Target, a thioesterase superfamily protein from Hoyosellaceae: MADTYKCQVEVRWGDSDMLGHVNNTKFIEYAQEARVRFIAENFGHAFTAGKAVVVRHLEADFERPLFTESGPVTVELEVLTIGTSSFTIRHRVFDNAGQRAGALTAVLVAFSTTSNSSRPLEPAEREGLEAYLVTEE

Starting design, a 65-residue minibinder: SNEYELLSAIIPTKDPKKGEEIFEKLLSASPEEFKKIAEEAREELKKSVEEGGPKYLFEIIIPAN

In silico complex, binder last:
């Protein structure tokens, strides 16, 4: 079975509204922080100047509220698909008691800032993604 | 002392054409300008929640160096 990438993201007291709820858009920000760390750790030296990744499509389910004291949250990432230039990541967000509060799915596209267009994934980038590729179904 | 620094932005927008304009700006921005645009967009995203959320958003991640 594929590995699951996990990281912890802090909930800042400023993330919450006057009612004590973490704003639902923070799920998007927590997922982004996890994606940034995932890329930094798994694309490595192959992800150099002239390259980018862009989120083309994002879906989010807000299942349970988070509060300031729900942090740190754990974000779990798994790779669902790997194409020539694109890949899909599933994120699951858990409170500090291990209860799932939300889920997000993002489609990312490898991009070249030199050609201003999508680009094929580099071999090292593909390898980093494959380590977390789920083979379900 | 971070060996690999990445820059990232979440950009809410009212329509795809404005999104493309911001995207192009981010691609050519210096690291300082990128961070400034990303910070401003974060504040805009926060405000948009009070109004029901943005119609469109995109994210970009690039190496810092």
């Amino acid at each position: 079975m594929a590995d699951t990438y996990k990281c912890q993201v802090e909930v800042r007291w400023g993330d919450s509204d006057m009612l004590g709820h973490v704003n639902n858009t923070k799920f998007i920000e927590y997922a982004q922080e996890a994606r940034v760390r995932f890329i930094a750790e798994n694309f490595g030296h192959a992800f150099t100047a002239g390259k980018a990744v862009v989120v083309r499509h994002l879906e989010a389910d807000f299942e349970r509220p988070l509060f300031t004291e729900s942090g740190p949250v754990t974000v779990e990432l798994e790779v669902l698909t790997i194409g020539t230039s694109s890949f899909t990541i599933r994120h699951r967000v858990f409170d500090n008691a291990g209860q799932r509060a939300g889920a997000l799915t993002a489609v990312l596209v490898a991009f070249s800032t030199t050609s201003n267009s999508s680009r094929p994934l580099e071999p090292a980038e593909r390898e980093g993604l494959e380590a977390y590729l789920v083979t379900e179904e | 002392s971070n060996e690999y620094e990445l820059l990232s932005a979440i950009i809410p927008t009212k329509d795809p054409k404005k999104g493309e304009e911001i995207f192009e700006k981010l691609l050519s921005a210096s690291p300082e300008e990128f961070k400034k645009i990303a910070e401003e967009a974060r504040e805009e995203l926060k405000k948009s929640v009070e109004e029901g959320g943005p119609k469109y958003l995109f994210e970009i991640i690039i190496p810092a160096n």

The site spans a target helix, carrying E29, Q32, R35, V36, I39 and A40, a loop containing F47, and a strand running through V53 and V55. The binder's second strand pairs with that strand, while its first lies against the helix. Its own two helices flank the site, the first near target F111 and the second near target T25.

All structures and binding outcomes here are computed predictions, not assay measurements. Below, residues belong to the binder unless marked as the target's. Each mutant is compared with the reference, the best design so far.

## Mutant 1

Problem: What does I10L/I60V, one substitution in each strand, do to the starting design?

Solution: It gives a large predicted gain and becomes the reference. I10 touches target I28, E29 and Q32, whereas L10 keeps only Q32. The shorter V60 gives up target A52 and V54 and just grazes V53. Elsewhere, V49 reaches target N24 and L57 reaches target L58. The binder may settle differently, but the reduced contact at the substituted positions does not explain the gain.

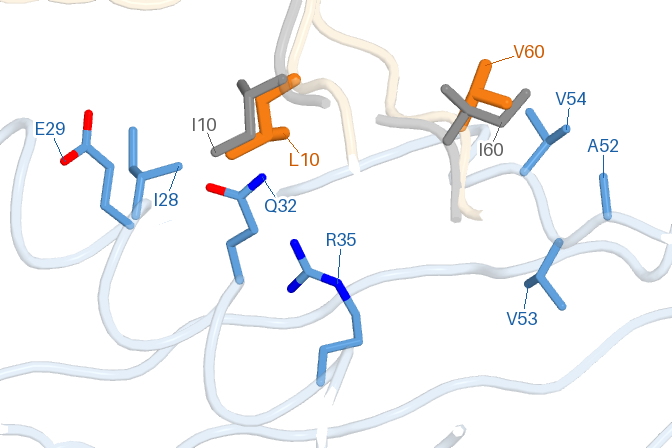
I10L/I60V near target I28, Q32, A52 and V54, with old side chains gray, new ones orange and target residues blue. Dashes in these pictures mark polar contacts in a single prediction; the text follows the consensus of the predictions, so the two can differ.

## Mutant 2

Problem: How does Y4P/V49A, in the N-terminal loop and second helix, fare?

Solution: Predicted affinity is higher, and both substitutions carry forward. Y4 hydrogen-bonds to target H45, while P4 rests against target A40 and G44. A49 largely withdraws from target T25, and L45 gains target E29. Proline may help by stiffening the loop, though neither substitution is tested alone.

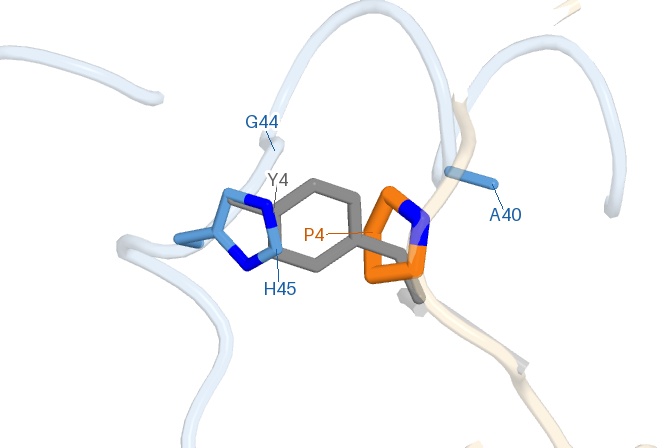
Y4P beside target A40, G44 and H45.

## Mutant 3

Problem: What follows from F58V/I62Y, both in the second strand?

Solution: The predicted loss is large. In the reference, F58 brushes target V55 and I62 lies against target A52. The mutant cannot be placed reliably on the target, so contacts cannot show which substitution is responsible.

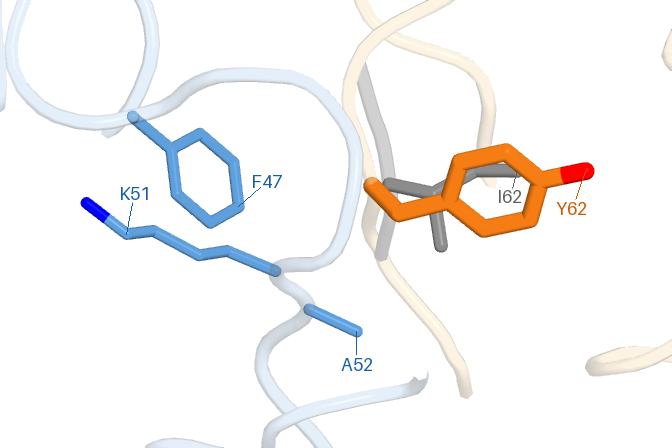
I62Y with target F47, K51 and A52.

## Mutant 4

Problem: Does L6V/I62Q, which alters both strands, change predicted binding?

Solution: It is predicted to be neutral, so the reference stays. L6 fills a hydrophobic patch of target V36, I39, A40 and F47, and valine keeps all but I39. Q62 meets target A52 as isoleucine does. A smaller aliphatic residue at 6 and a polar one at 62 seem tolerated, at least together.

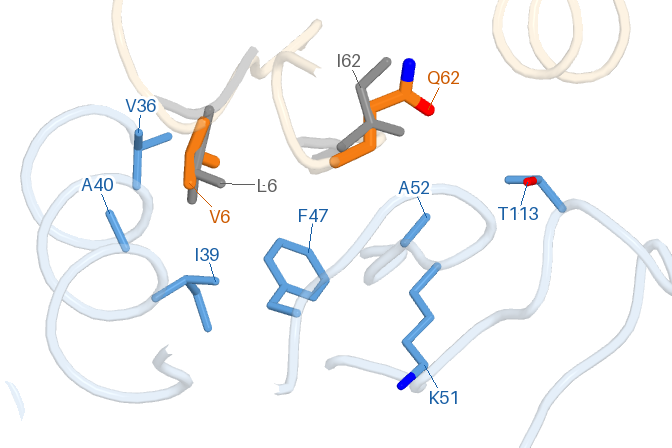
L6V/I62Q with target V36, I39, A40, F47 and A52.

## Mutant 5

Problem: What is expected of L10R/F23L, in the first strand and first helix?

Solution: It is expected to hurt badly. R10 leaves target I28, which L10 touches in this reference, and forms a salt bridge with target E29, while R42 loses its own bridge to that glutamate. L23 keeps target V54 but loses F111. The new ion pair apparently just replaces an existing one, at a cost in hydrophobic contact.

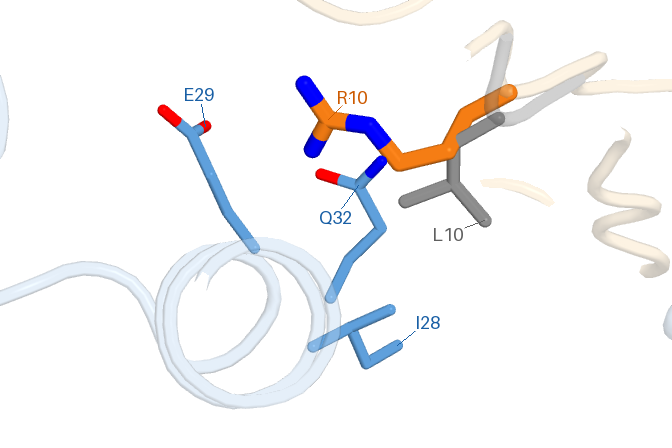
L10R among target I28, E29 and Q32.

## Mutant 6

Problem: F23A/E59D shortens side chains in the first helix and second strand. What results?

Solution: Predicted affinity is lower. Alanine loses the ring's contacts with target V54 and F111. D59 preserves the salt bridge to target R35 and the backbone bond to target V55, and adds a hydrogen bond to target Q32. Lost packing at 23 is therefore the likelier cause.

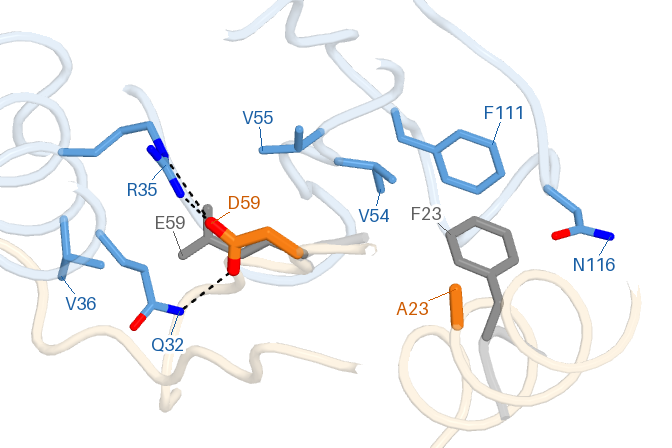
F23A/E59D with target Q32, R35, V54, V55 and F111.

## Mutant 7

Problem: How does F23E/L45F, one substitution per helix, compare with the reference?

Solution: The pair is computed to be unfavorable. F45 adds target I28 to leucine's contacts with target T25 and E29. E23, however, loses target F111 and brings a charge beside the nonpolar target V54, which may outweigh any benefit from the new ring.

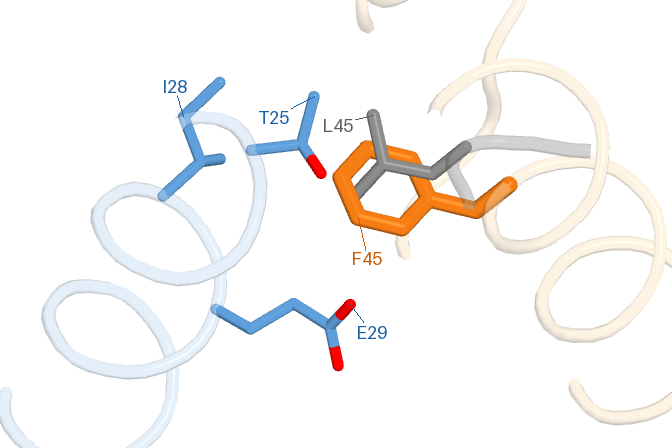
L45F against target T25, I28 and E29.

## Mutant 8

Problem: What does R42F/G53A, in the second helix and the following loop, do?

Solution: It is predicted to be strongly deleterious. F42 no longer puts a positive charge near target K26 and still touches target E29, but cannot form arginine's salt bridge. A53 lacks glycine's faint contact with target T25, which L45 also leaves. The missing bridge is a plausible cause, as is a loop that needs glycine's flexibility.

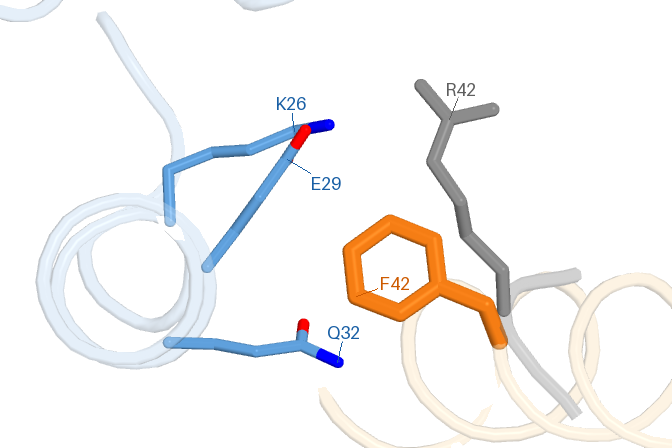
R42F near target K26, E29 and Q32.

## Mutant 9

Problem: What is the effect of L6F/I62L in the two strands?

Solution: Predicted affinity is much lower. L62 retains target A52, but F6 holds only target A40 and F47, losing V36 and I39. The rigid ring probably cannot settle against the target helix as leucine does, although a cost from L62 is not excluded.

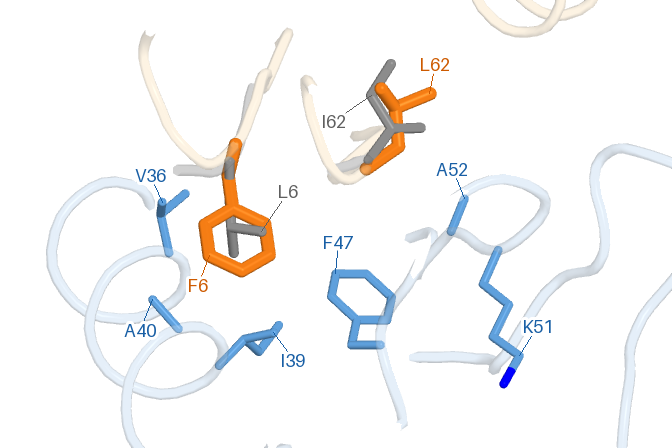
L6F/I62L with target V36, I39, A40, F47 and A52.

## Mutant 10

Problem: How does P4N/L6W, in the N-terminal loop and first strand, perform?

Solution: A large predicted loss results. Like phenylalanine, W6 misses target V36 and I39, and N4 gives up proline's contacts with target A40 and G44. This again suggests limited room at position 6, with the loop change possibly adding to the penalty.

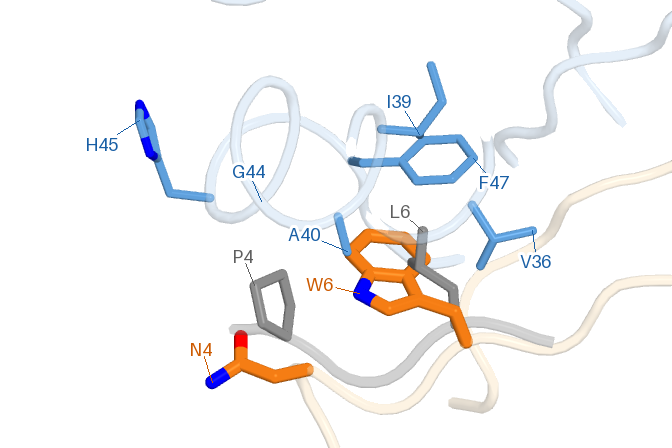
P4N/L6W near target V36, I39, A40, G44 and F47.

## Mutant 11

Problem: Is R42K/I61F, in the second helix and second strand, expected to help or hurt?

Solution: It is expected to hurt. F61 keeps the backbone bond to target V53 and adds packing against target R35, V36 and I39, but its neighbor I62 loses target A52. K42 scarcely reaches target E29, and the salt bridge disappears. Positive charge alone may be insufficient at 42, where arginine offers more reach.

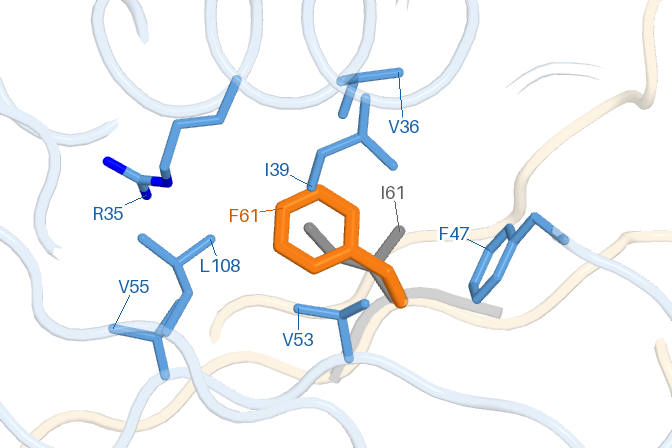
I61F among target R35, V36, I39 and V53.

## Mutant 12

Problem: What happens with L10P/A49G, in the first strand and second helix?

Solution: The mutant is computed to be highly unfavorable. P10 loses target I28 and Q32, G49 loses alanine's marginal contacts, and the bridge from R42 to target E29 breaks. Proline tends to disrupt strands and glycine to loosen helices, so either could disturb this end of the interface.

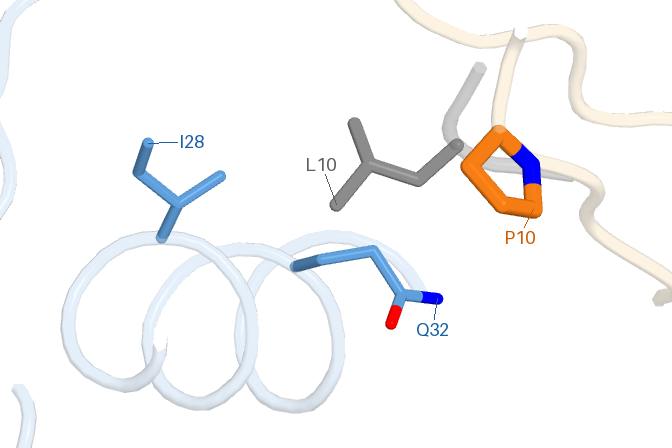
L10P beside target I28 and Q32.

## Mutant 13

Problem: What about E3T/L10P, which pairs the same strand substitution with one in the N-terminal loop?

Solution: Again the predicted loss is large. T3 keeps target A40 and E41 while removing a negative charge beside the latter, which should be harmless. P10 only skims target Q32, and the R42 bridge breaks again. The repeated pattern points to proline at 10.

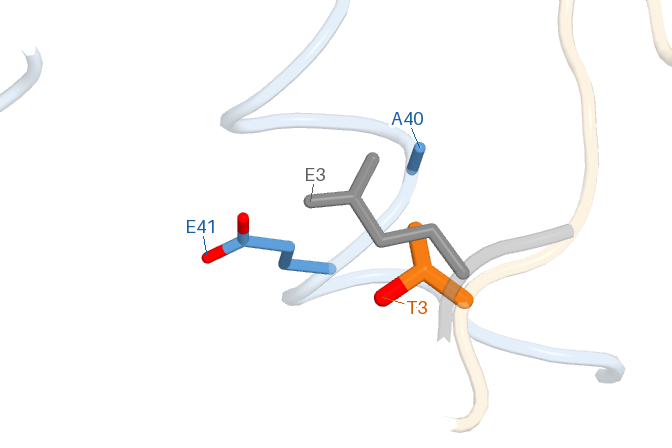
E3T beside target A40 and E41.

## Mutant 14

Problem: How does E3P/F23M, in the N-terminal loop and first helix, fare?

Solution: It is predicted to be beneficial and becomes the reference. P3 holds target A40 and E41 without glutamate's like charge. M23 keeps target V54 and trades F111 for R56. E20 and F58 also gain target R56, and L27 gains target V54. Relieved repulsion and a better-seated helix are both plausible, but their shares cannot be separated.

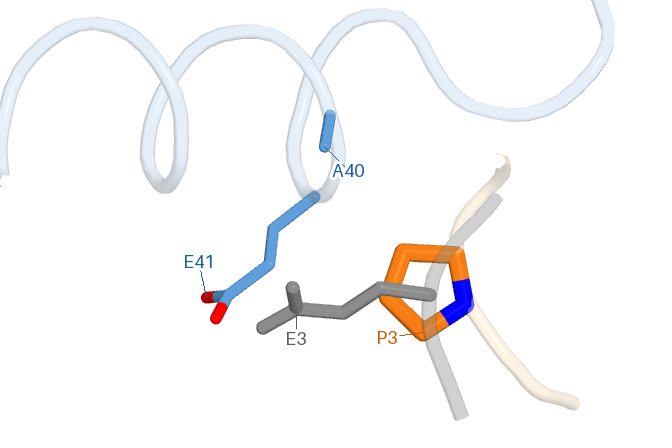
E3P beside target A40 and E41.

## Mutant 15

Problem: What does L27Q/E59R, in the first helix and second strand, do?

Solution: Predicted affinity falls sharply. No reliable complex emerges, so only the reference offers clues. There, L27 covers target V54, F111 and T113, and E59 pairs with target R35. Glutamine would make a hydrophobic contact polar, and arginine would face another positive charge.

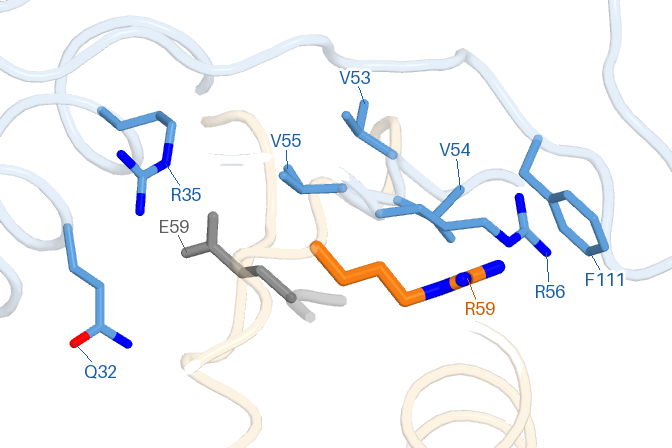
E59R, overlaid on the reference's pose, near target Q32, R35 and V55.

## Mutant 16

Problem: P4Y/P63R changes residues near both ends of the binder. What is the outcome?

Solution: It gives a predicted loss. R63 keeps target F47 and T48 and adds hydrogen bonds to the backbone of target F47, G50 and K51. However, Y4 loses proline's contacts with target G44 and H45, and N2 and P3 lose theirs too. Releasing the N-terminal loop may cost more than the new bonds return.

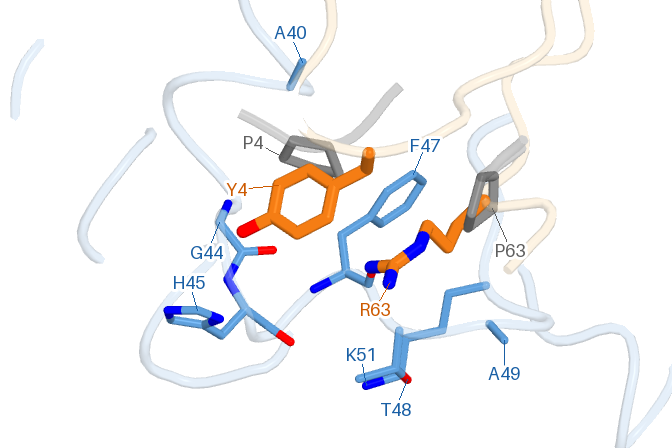
P4Y/P63R with target G44, H45, F47, T48 and K51.

## Mutant 17

Problem: What is expected of L6F/A9V, both in the first strand?

Solution: The pair is predicted to be strongly deleterious. Position 9 only grazes target Q32 with either side chain. F6 once more loses target V36 and I39, and N2 and P3 lose their contacts. Aromatic bulk at 6 is the likeliest cause, since the loss recurs with different partner substitutions.

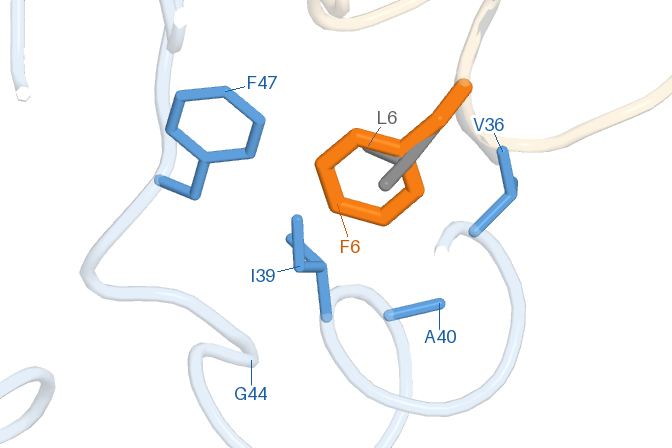
L6F near target V36, I39, A40 and F47.

## Mutant 18

Problem: How does S1A/F58D, at the N-terminus and in the second strand, compare?

Solution: It is computed to be very unfavorable. A1 loses only a glancing contact with target H45. D58 hydrogen-bonds to the backbone of target H57, but the ring's packing against target R56 disappears, as does that of E20. The polar bond seems a poor replacement for covering this arginine.

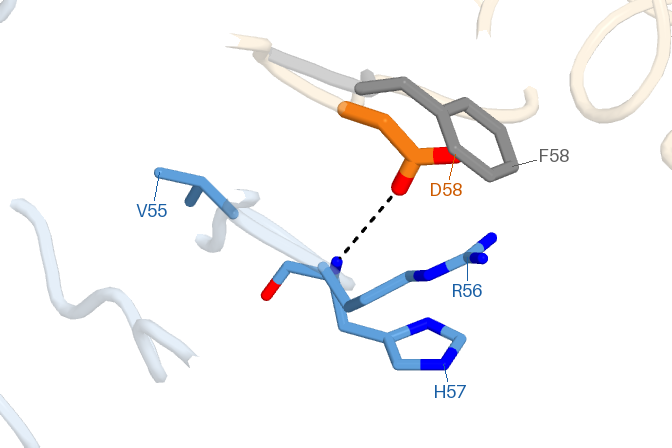
F58D beside target V55, R56 and H57.

## The resulting design

Mutant 14 is the best overall. It carries E3P/Y4P/I10L/F23M/V49A/I60V, and its predicted affinity is far higher than the starting design's.

Final sequence: SNPPELLSALIPTKDPKKGEEIMEKLLSASPEEFKKIAEEAREELKKSAEEGGPKYLFEVIIPAN

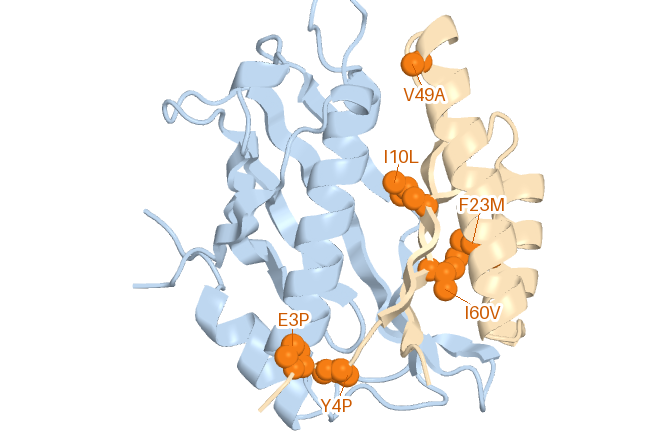
The final complex, with the target pale blue, the binder pale orange and side chains that differ from the start as orange spheres.

The predictions favor a binder strand that pairs with target V55 and V53 through the backbones of residues 59 and 61. They also favor an acidic side chain at 59 facing target R35, and arginine at 42 facing target E29.

Around these anchors, the preferred side chains are mostly nonpolar: leucine or valine at 6 for the patch around target V36, leucine at 10 near target I28, methionine at 23 and leucine at 27 over target V54, and phenylalanine at 58 against target R56. Prolines at 3 and 4 suit the loop beside target A40 to H45.

The predicted losses argue against aromatics at 6, proline or arginine at 10, alanine or glutamate at 23, replacing R42, and reversing the charge at 59. Because substitutions come in pairs, each single-position preference remains an inference. Throughout, a new contact has to be weighed against the contacts lost elsewhere.